# An antibody Fv against an HTH domain protein from the Terrabacteria group

Target, an HTH domain protein from the Terrabacteria group: MNVGLNKTEKKVIELLIENPSMTSIELSEKIGVTKRTIERAFKSLQEKEMIERIGSKRDVNWIVAR

Starting antibody Fv, heavy chain (VH) then light chain (VL), each numbered sequentially along its own chain: VH: QVQLLESGGGLVQPGRSLRLSCAASGFISNKDFMHWVRQPPGKGLEWVSGSRELIDYTVYADSVKGRFTISRDSAKNSLHLQMNSLRVEDTALYYCAKDGRSGNRSQPLRQGMDIWGQGTMVTVSS VL: AIRMTQSPSSLSASVGDRVTITCRASQSIVILLNWYQQKPGKAPNLLIYAASYLQSGVPSRFSGSGSGTDFTLTISSLQPEDFATYYCQQDYRAPDTFGGGTKVEIK

Computed backbone of the complex, before any changes:
């Protein structure tokens, strides 16, 4: 199983560890990539079981595996 | 089974340094989140620092930030805590701990600290 | 950092009693709350993770509940081996924090 993470994925994980409620828009602004790039990173990280979405539609939290 | 054993504690004067080690028996992945947690004699648990090697991530409690440095030595399968500018209030039993991990999709990805060492005592006293 | 307030700080109970310990977070931690048991001279031992999931090997008399800011650890029928200090800990947002502990003593 591929457990490698690209630079964007590593930065996403780091930011979510300190603020699980960050949105894709906020992450895109902080990292300096497009929202689409962040959304692809989310999908990739979920497939790798590195993040888990919890909470409601209005109160989404991305919990990083430890 | 992973087992953790801390060492490097001792009696030191304020302002001095100590380096704690945590030897692991069994496999520790670079994906594992590792911790230092301390407990002053007769008092409660206080989280000190955490590290995830996969993303070069380290984090510290405010009380130790700038003075303590957590690090991993994957070749020696060990975790370390460099403690500089020690203060009397740093006196505590220092534990090394590891978060649990599950390959089972039906369980939460966050599983708390399920492996702990026995601790190493640090006493800072003039 | 997220403050964790645990109550009571101590309690006295008899074998067979139902014991309830509470933990309150200064902000929502959703369900990212763990409970640990610690006996004198020993390392903490994980009891419950993610608010309500029982760690392997932990007796079913232990249960956890809550979400948001208010959480409860319950021991349905206290046993002699349950006299210990109990800690909650949030792992929602680094840096992690522990509650102040609840010492459960024999009456």
């Amino acid at each position: 199983m591929n457990v490698g993470l690209n630079k964007t994925e590593k930065k996403v994980i780091e930011l979510l560890i300190e603020n699980p409620s960050m949105t894709s828009i906020e992450l895109s602004e902080k990292i300096g990539v497009t929202k689409r790039t962040i959304e692809r990173a989310f999908k990739s990280l979920q497939e790798k079981e590195m993040i888990e979405r919890i909470g409601s539609k209005r109160d989404v939290n991305w919990i990083v595996a430890r | 089974q992973v087992q953790l054993l801390e060492s490097g504690g001792g009696l030191v004067q304020p302002g001095r340094s100590l380096r704690l080690s945590c030897a692991a028996s069994g496999f520790i992945s670079n994906k594992d989140f590792m911790h230092w947690v301390r407990q002053p004699p007769g008092k409660g648990l206080e989280w000190v620092s955490g590290s995830r090697e996969l993303i070069d991530y380290t984090v510290y409690a405010d009380s130790v930030k700038g003075r303590f440095t957590i690090s991993r030595d994957s070749a020696k399968n060990s975790l370390h805590l460099q403690m500089n500018s020690l203060r009397v209030e740093d006196t505590a039993l220092y534990y090394c701990a590891k978060d649990g991990r599950s390959g089972n999709r039906s369980q939460p990805l966050r599983q708390g600290m399920d492996i702990w060492g026995q601790g190493t005592m640090v006493t800072v006293s003039s | 950092a997220i403050r964790m307030t645990q109550s009571p700080s101590s309690l006295s109970a008899s074998v067979g009693d139902r014991v309830t310990i509470t933990c309150r977070a200064s902000q929502s931690i959703v369900i990212l709350l763990n409970w640990y048991q610690q006996k004198p001279g020993k390392a903490p031992n994980l009891l419950i993770y993610a608010a309500s999931y029982l760690q392997s090997g932990v007796p079913s008399r232990f249960s956890g509940s809550g979400s948001g800011t208010d959480f409860t650890l319950t021991i349905s029928s206290l046993q002699p081996e349950d006299f210990a200090t109990y800690y909650c800990q949030q792992d929602y947002r680094a840096p992690d924090t522990f509650g102040g502990g609840t010492k459960v003593e024999i009456k």

The structures and the effects of every swap were computed, not measured in an experiment.

## Heavy-chain CDR-H1 and the neighbouring tip of CDR-H2

Candidate 1 carried threonine in place of heavy-chain His35, in CDR-H1. In the starting design, which served as the first template, His35 had only a marginal contact with target Arg66. Applied to this binder, the swap was predicted to yield a binder of the target equivalent to the template, which stayed as it was. Thr35 made no steady contact with the target, and heavy-chain Leu54 lost its packing against target Leu5. The small effect probably reflects how little His35 had been contributing.

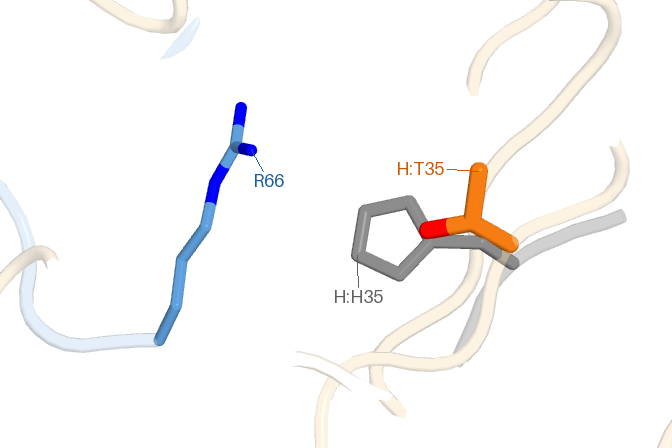
Close-up of threonine in place of heavy-chain His35 beside target Arg66, with the old side chain in gray, the new one in orange and the target in blue. Throughout, dashed lines are the polar contacts of just the one model drawn; the text follows the consensus of the predictions, so the two can differ.

Candidate 2 made two heavy-chain swaps: serine in place of Lys31, in CDR-H1, and isoleucine in place of Leu54, in CDR-H2. Lys31 had only grazed target Arg66, while Leu54 packed against target Leu5. Modelled the double variant; predicted verdict, beneficial. Both swaps went into the template. Ser31 now packed against target Asn2 and hydrogen-bonded to it. Ile54 stayed on Leu5, and its backbone gained a hydrogen bond to target Lys10. Heavy-chain Arg101 lost its packing on Arg66. Removing a positive charge near the positive Arg66 may have helped, but the two swaps came together and neither can be credited alone.

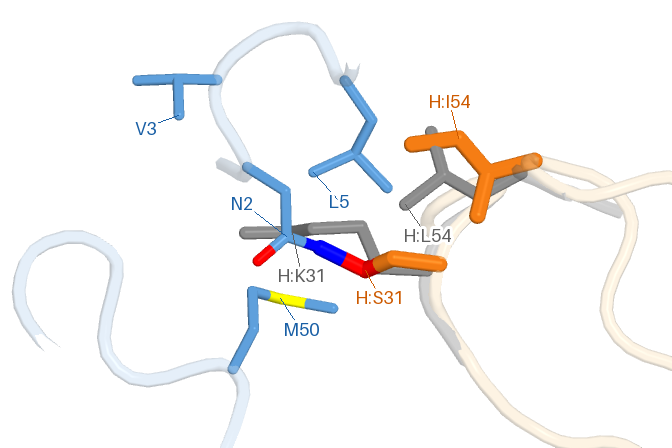
Close-up of serine in place of heavy-chain Lys31 and isoleucine in place of heavy-chain Leu54, with target Asn2, Val3, Leu5 and Met50.

## Light-chain position 32 and heavy-chain position 54

Candidate 3 put glutamate in place of light-chain Leu32, in CDR-L1, where the leucine packed against target Ile63. With this swap, affinity for the target was predicted to increase, and Glu32 joined the template. It still packed against Ile63. Elsewhere, heavy-chain Phe33 gained a backbone-to-backbone hydrogen bond with target Arg66, while heavy-chain Asp99 lost its salt bridge to the same residue. These mixed changes don't clearly explain the gain.

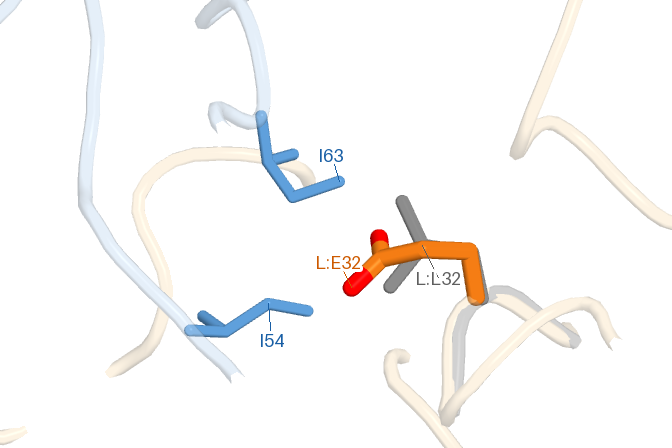
Close-up of glutamate in place of light-chain Leu32, with target Ile54 and Ile63.

Candidate 4 returned leucine to both places: leucine in place of heavy-chain Ile54 and leucine in place of light-chain Glu32. Ile54 had packed against target Val3 and Leu5, with its backbone hydrogen-bonded to Lys10; Glu32 had packed against Ile63. Predicted engagement of the target by the double variant waned, and the template was kept. Leu54 held only Leu5, and Leu32 still held Ile63. Asp99 regained its salt bridge to Arg66, but heavy-chain Ser29 and Ser31 lost their contacts with target Met1. Undoing the favorable swap at light-chain position 32 probably accounts for part of the loss; the share due to position 54 is unknown.

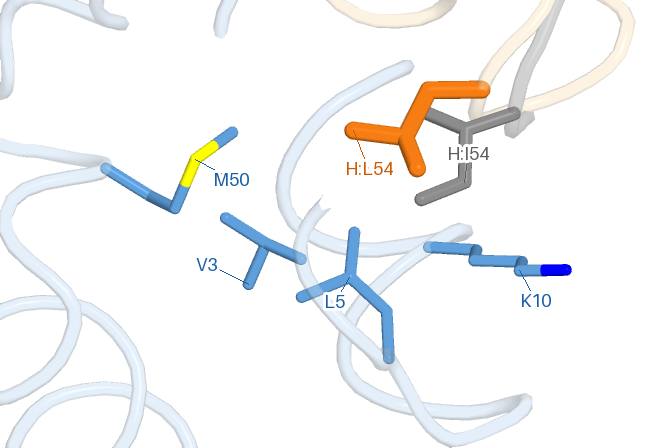
Close-up of leucine in place of heavy-chain Ile54, with target Val3, Leu5, Lys10 and Met50.

Candidate 5 combined threonine in place of heavy-chain Ile54 with aspartate in place of heavy-chain Arg101, in CDR-H3. Ile54 had the same contacts as before, and Arg101 made only a slight one with target Arg66. Carrying both swaps, the binder was predicted to be much weaker than the template, which did not change. The whole modelled pose shifted, neither new residue kept a steady target contact, and the Ser29 and Ser31 contacts with Met1 went too. Threonine is smaller and more polar than isoleucine, which probably suits target Leu5 less well, though the aspartate may share the blame.

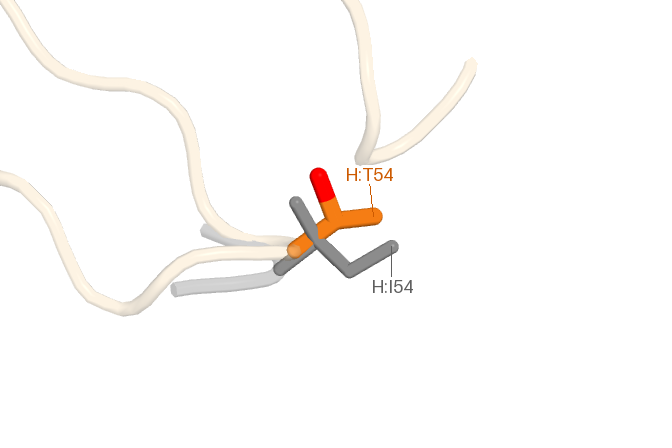
Close-up of threonine in place of heavy-chain Ile54, with the old binder laid onto the new pose and no target residue close enough to be drawn.

## The aspartates around target Arg66

Candidate 6 paired asparagine in place of heavy-chain Ser31 with glycine in place of heavy-chain Asp99, in CDR-H3. The side chain of Ser31 had hydrogen-bonded to the backbone of target Met1, and Asp99 had packed against Arg66. Here's what the pair was predicted to do to this binder: it lowered affinity, and the template stood. Asn31 packed against target Val3 and Met50, Gly99 scarcely met Arg66, and heavy-chain Arg101 moved onto Arg66. Losing a negative charge beside the positive Arg66 is a likely cost, but the pair leaves the part played by asparagine open.

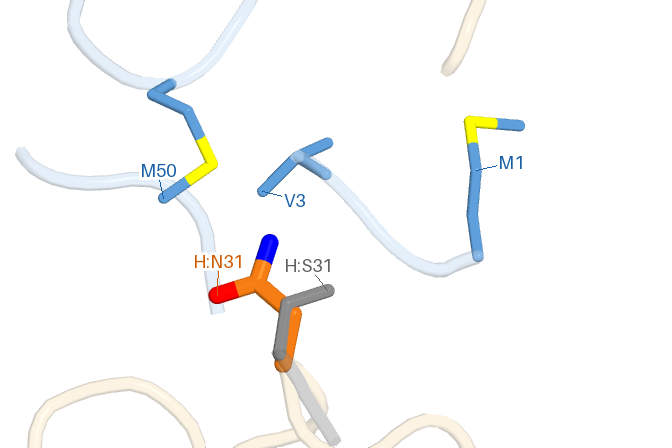
Close-up of asparagine in place of heavy-chain Ser31, with target Met1, Val3 and Met50.

Candidate 7 put glutamate in place of light-chain Asp96, in CDR-L3, whose side chain formed a salt bridge with target Arg66. Applied to this binder, the swap was predicted to yield a far looser binder of the target, so Asp96 stayed in the template. Glu96 kept the salt bridge, and heavy-chain Asp99 even added another, while Ser29 and Ser31 lost their contacts with Met1. The charge was unchanged, so the extra length of glutamate is the likely problem.

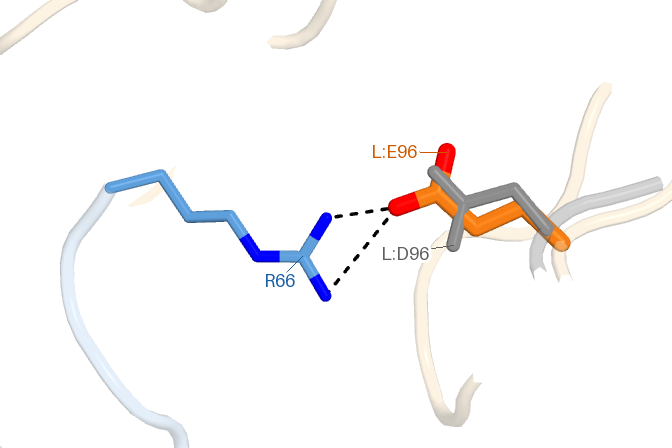
Close-up of glutamate in place of light-chain Asp96, with target Arg66.

## Light-chain CDR-L1 against the target's strands

Candidate 8 put glycine in place of light-chain Val30, which packed against target Ile54. Modelled the variant; predicted verdict, strongly detrimental. The template kept its valine. Gly30 had no steady contact with the target, and three heavy-chain contacts also went: the Phe33 backbone bond to Arg66, the packing of Ile54 on Leu5, and the Leu109 backbone bond to Glu52. Glycine has no side chain to cover the greasy Ile54, which is probably the root of the loss.

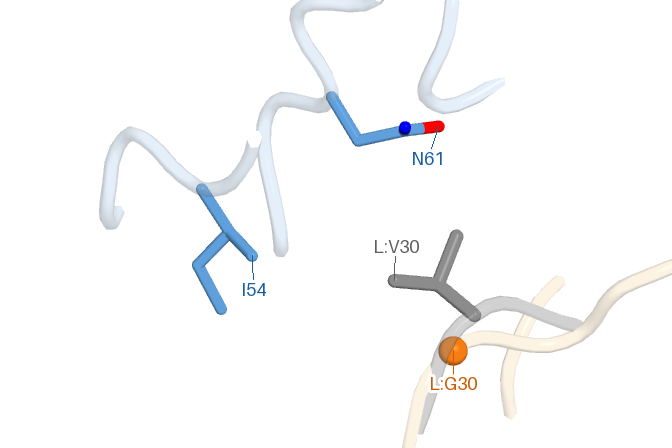
Close-up of glycine in place of light-chain Val30, with target Ile54 and Asn61.

Candidate 9 brought in two tyrosines, one in place of heavy-chain Ile54 and one in place of light-chain Glu32. The isoleucine had packed against target Val3 and Leu5, with a backbone hydrogen bond to Lys10, and the glutamate against Ile63. With both swaps, affinity for the target was predicted to decrease, and neither was kept. Tyr54 packed against Leu5 and Lys10 but lost Val3 and the backbone bond; Tyr32 reached both Ile54 and Ile63. Asp99 regained its salt bridge to Arg66, and the Ser29 and Ser31 contacts with Met1 disappeared. The contacts alone don't say which tyrosine did the harm.

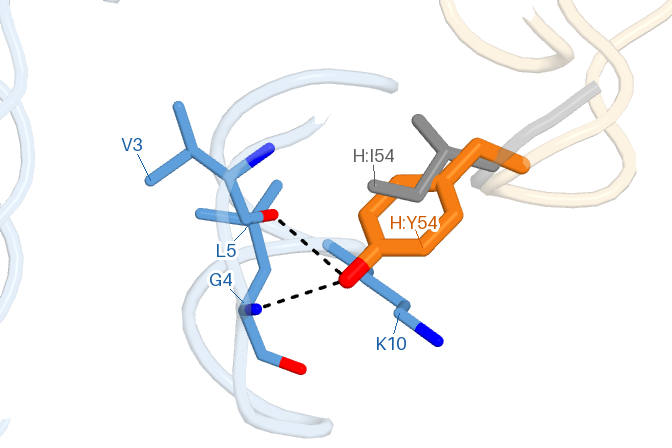
Close-up of tyrosine in place of heavy-chain Ile54, with target Val3, Gly4, Leu5 and Lys10.

Candidate 10 tested one of those swaps by itself, tyrosine in place of light-chain Glu32, again starting from a residue packed on target Ile63. Predicted engagement of the target by this variant waned, and Glu32 remained in the template. Tyr32 still packed against Ile63, light-chain Arg93 gained packing on target Pro20, and Asp99 regained its salt bridge, but the contacts with Met1 were lost again. Tyrosine at position 32 is therefore predicted to be unfavorable even alone, perhaps because of its bulk.

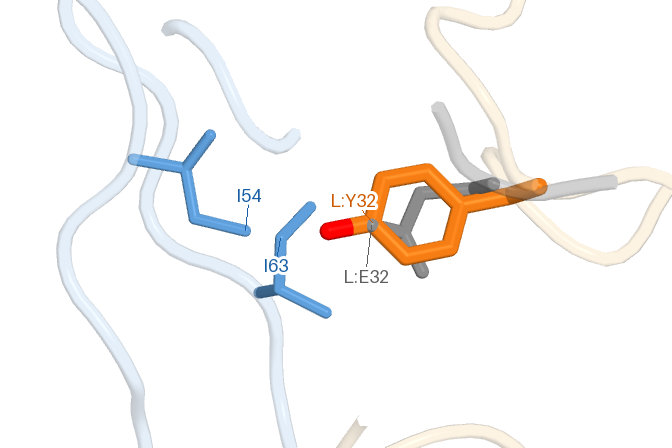
Close-up of tyrosine in place of light-chain Glu32, with target Ile54 and Ile63.

## The CDR-H2 and CDR-L3 contacts with the helices and strands

Candidate 11 put valine in place of heavy-chain Ile55, in CDR-H2, which packed against target Lys10, Ile13 and Glu14. Carrying this swap, the binder was predicted to be weaker than the template, where Ile55 stayed. Val55 kept Lys10 and Ile13 but lost Glu14. The Phe33 backbone bond to Arg66 and a hydrogen bond from light-chain Arg93 to target Asn19 also went. Valine is slightly smaller, so it probably fills this spot less completely.

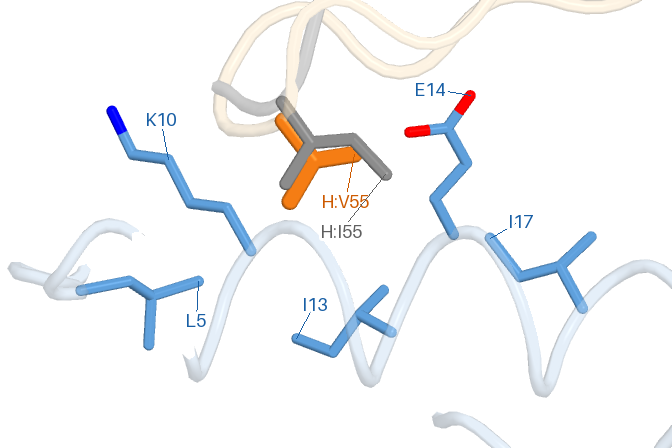
Close-up of valine in place of heavy-chain Ile55, with target Leu5, Lys10, Ile13, Glu14 and Ile17.

Candidate 12 joined leucine in place of light-chain Glu32 to serine in place of light-chain Tyr92, in CDR-L3. Glu32 had packed against target Ile63; Tyr92 had packed against Pro20, Asn61 and Ile63 and hydrogen-bonded to Asn61. Here's what the pair was predicted to do to this binder: it lowered affinity by a large margin, and the template was unchanged. Leu32 touched Ile54 and Ile63, but Ser92 had only faint contact with Ile17 and Pro20. Serine is too small to replace the broad aromatic tyrosine, a likely major cost, though leucine at position 32 came with it.

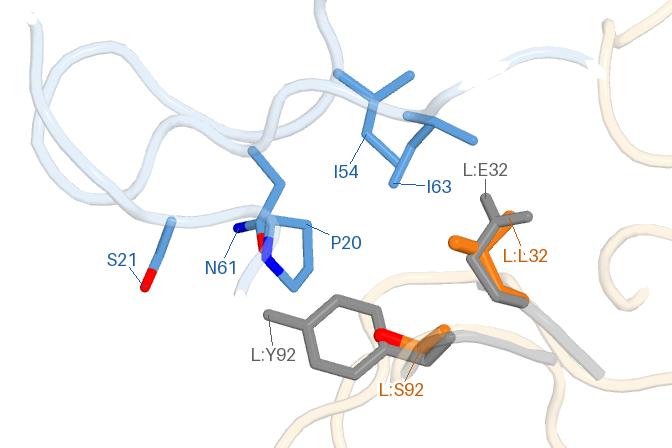
Close-up of serine in place of light-chain Tyr92 and leucine in place of light-chain Glu32, with target Pro20, Ser21, Ile54, Asn61 and Ile63.

Candidate 13 put tryptophan in place of heavy-chain Tyr57, in CDR-H2, and histidine in place of light-chain Val30. Tyr57 had packed against target Glu14, Ile17 and Glu18 and hydrogen-bonded to Glu18; Val30 had packed against Ile54. Applied to this binder, the pair was predicted to yield a far looser binder of the target, and the template kept both old residues. Yet Trp57 retained every listed contact of the tyrosine, and His30 kept Ile54 while adding packing and a hydrogen bond to Asn61. The contacts don't explain this result.

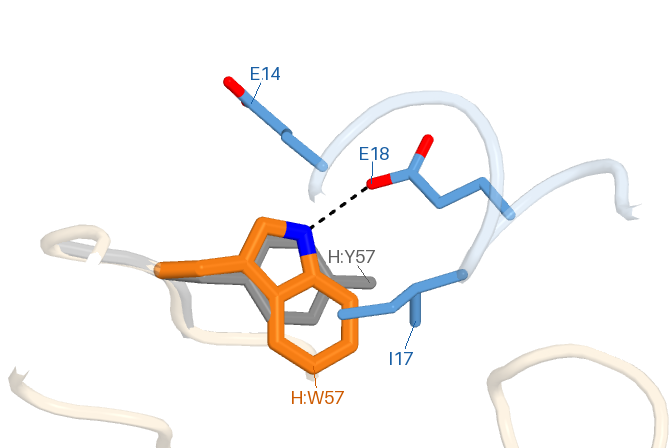
Close-up of tryptophan in place of heavy-chain Tyr57, with target Glu14, Ile17 and Glu18.

## Heavy-chain position 52 and light-chain position 32

Candidate 14 put methionine in place of heavy-chain Arg52, in CDR-H2, whose side chain hydrogen-bonded to the backbone of target Ala65. Modelled the variant; predicted verdict, beneficial. Met52 entered the template. It packed against target Ile17 and Arg66. Heavy-chain Asn30 gained contacts with Asn2 and Val3, and Ser31 packed against Val3, while the earlier Ser29 and Ser31 contacts with Met1 and the Phe33 backbone bond were lost. An uncharged, greasy side chain probably suits a place between Ile17 and the positive Arg66 better than another arginine.

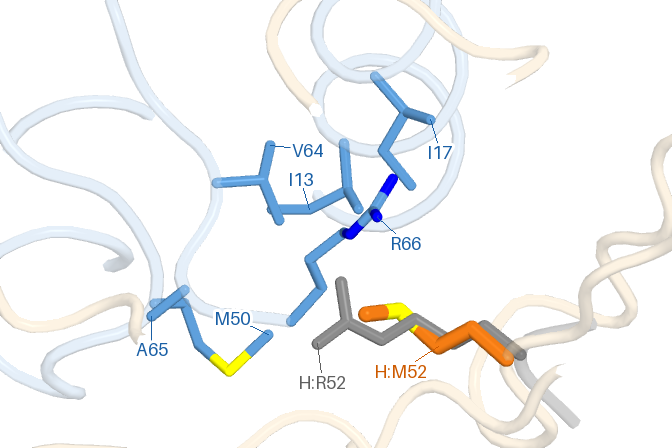
Close-up of methionine in place of heavy-chain Arg52, with target Ile13, Ile17, Met50, Val64, Ala65 and Arg66.

Candidate 15 put valine in place of light-chain Glu32, which packed against target Ile63. With this swap, affinity for the target was predicted to stay put, and the template kept glutamate. Val32 also packed against Ile63, and light-chain Arg93 gained packing on Asn19. A negative charge at position 32 therefore seems unnecessary.

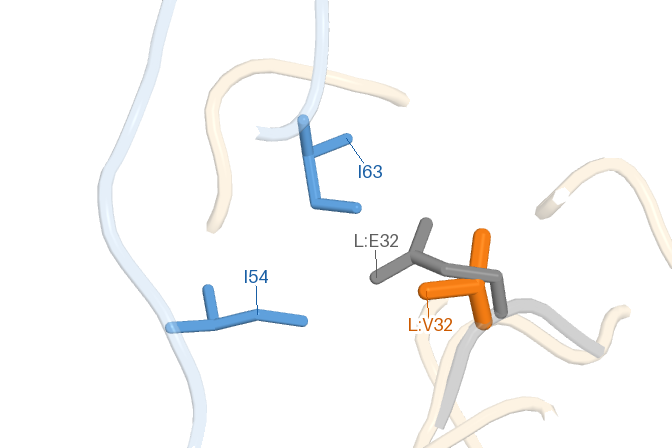
Close-up of valine in place of light-chain Glu32, with target Ile54 and Ile63.

The template after candidate 14 was thus the overall best, predicted to be far better than the starting design. It carries Ser31, Met52 and Ile54 in the heavy chain and Glu32 in the light chain.

Final design, heavy chain then light chain: VH: QVQLLESGGGLVQPGRSLRLSCAASGFISNSDFMHWVRQPPGKGLEWVSGSMEIIDYTVYADSVKGRFTISRDSAKNSLHLQMNSLRVEDTALYYCAKDGRSGNRSQPLRQGMDIWGQGTMVTVSS VL: AIRMTQSPSSLSASVGDRVTITCRASQSIVIELNWYQQKPGKAPNLLIYAASYLQSGVPSRFSGSGSGTDFTLTISSLQPEDFATYYCQQDYRAPDTFGGGTKVEIK

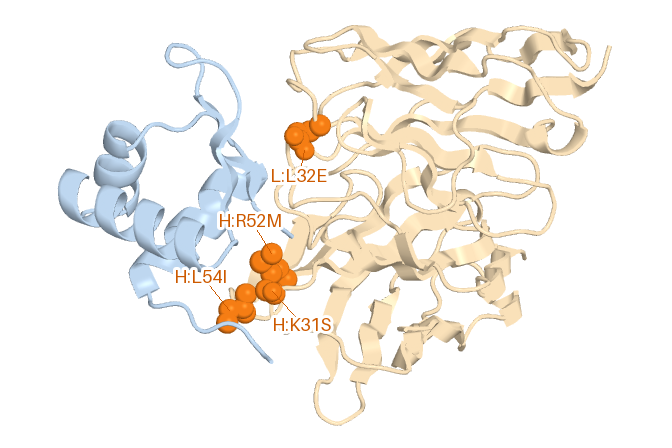
The whole final complex, with the target in pale blue, the binder in pale orange and the side chains that differ from the start as orange spheres.

## What this target wants from a binder

The predictions favor short, negative side chains around target Arg66. Light-chain Asp96 should stay aspartate, since glutamate fared far worse despite keeping the salt bridge. Heavy-chain Asp99 also looks worth keeping, though its loss was tested only alongside another swap. Its salt bridge is no guarantee: it returned in several weaker candidates.

Greasy side chains of the right size are favored elsewhere. Heavy-chain position 55 prefers isoleucine to valine against Lys10, Ile13 and Glu14, position 52 prefers methionine to arginine beside Ile17 and Arg66, and light-chain position 30 needs more than glycine against Ile54. Isoleucine at heavy-chain position 54 sits well on Leu5, but every swap there came with another.

Tyrosines at heavy-chain position 57 and light-chain position 92 are best left alone, with the same caution about paired swaps. Light-chain position 32 accepts glutamate or valine, while leucine and tyrosine look less favorable; neither charge nor contacts explain that order. Heavy-chain position 35 tolerates threonine, and serine at position 31 has support only as part of a pair.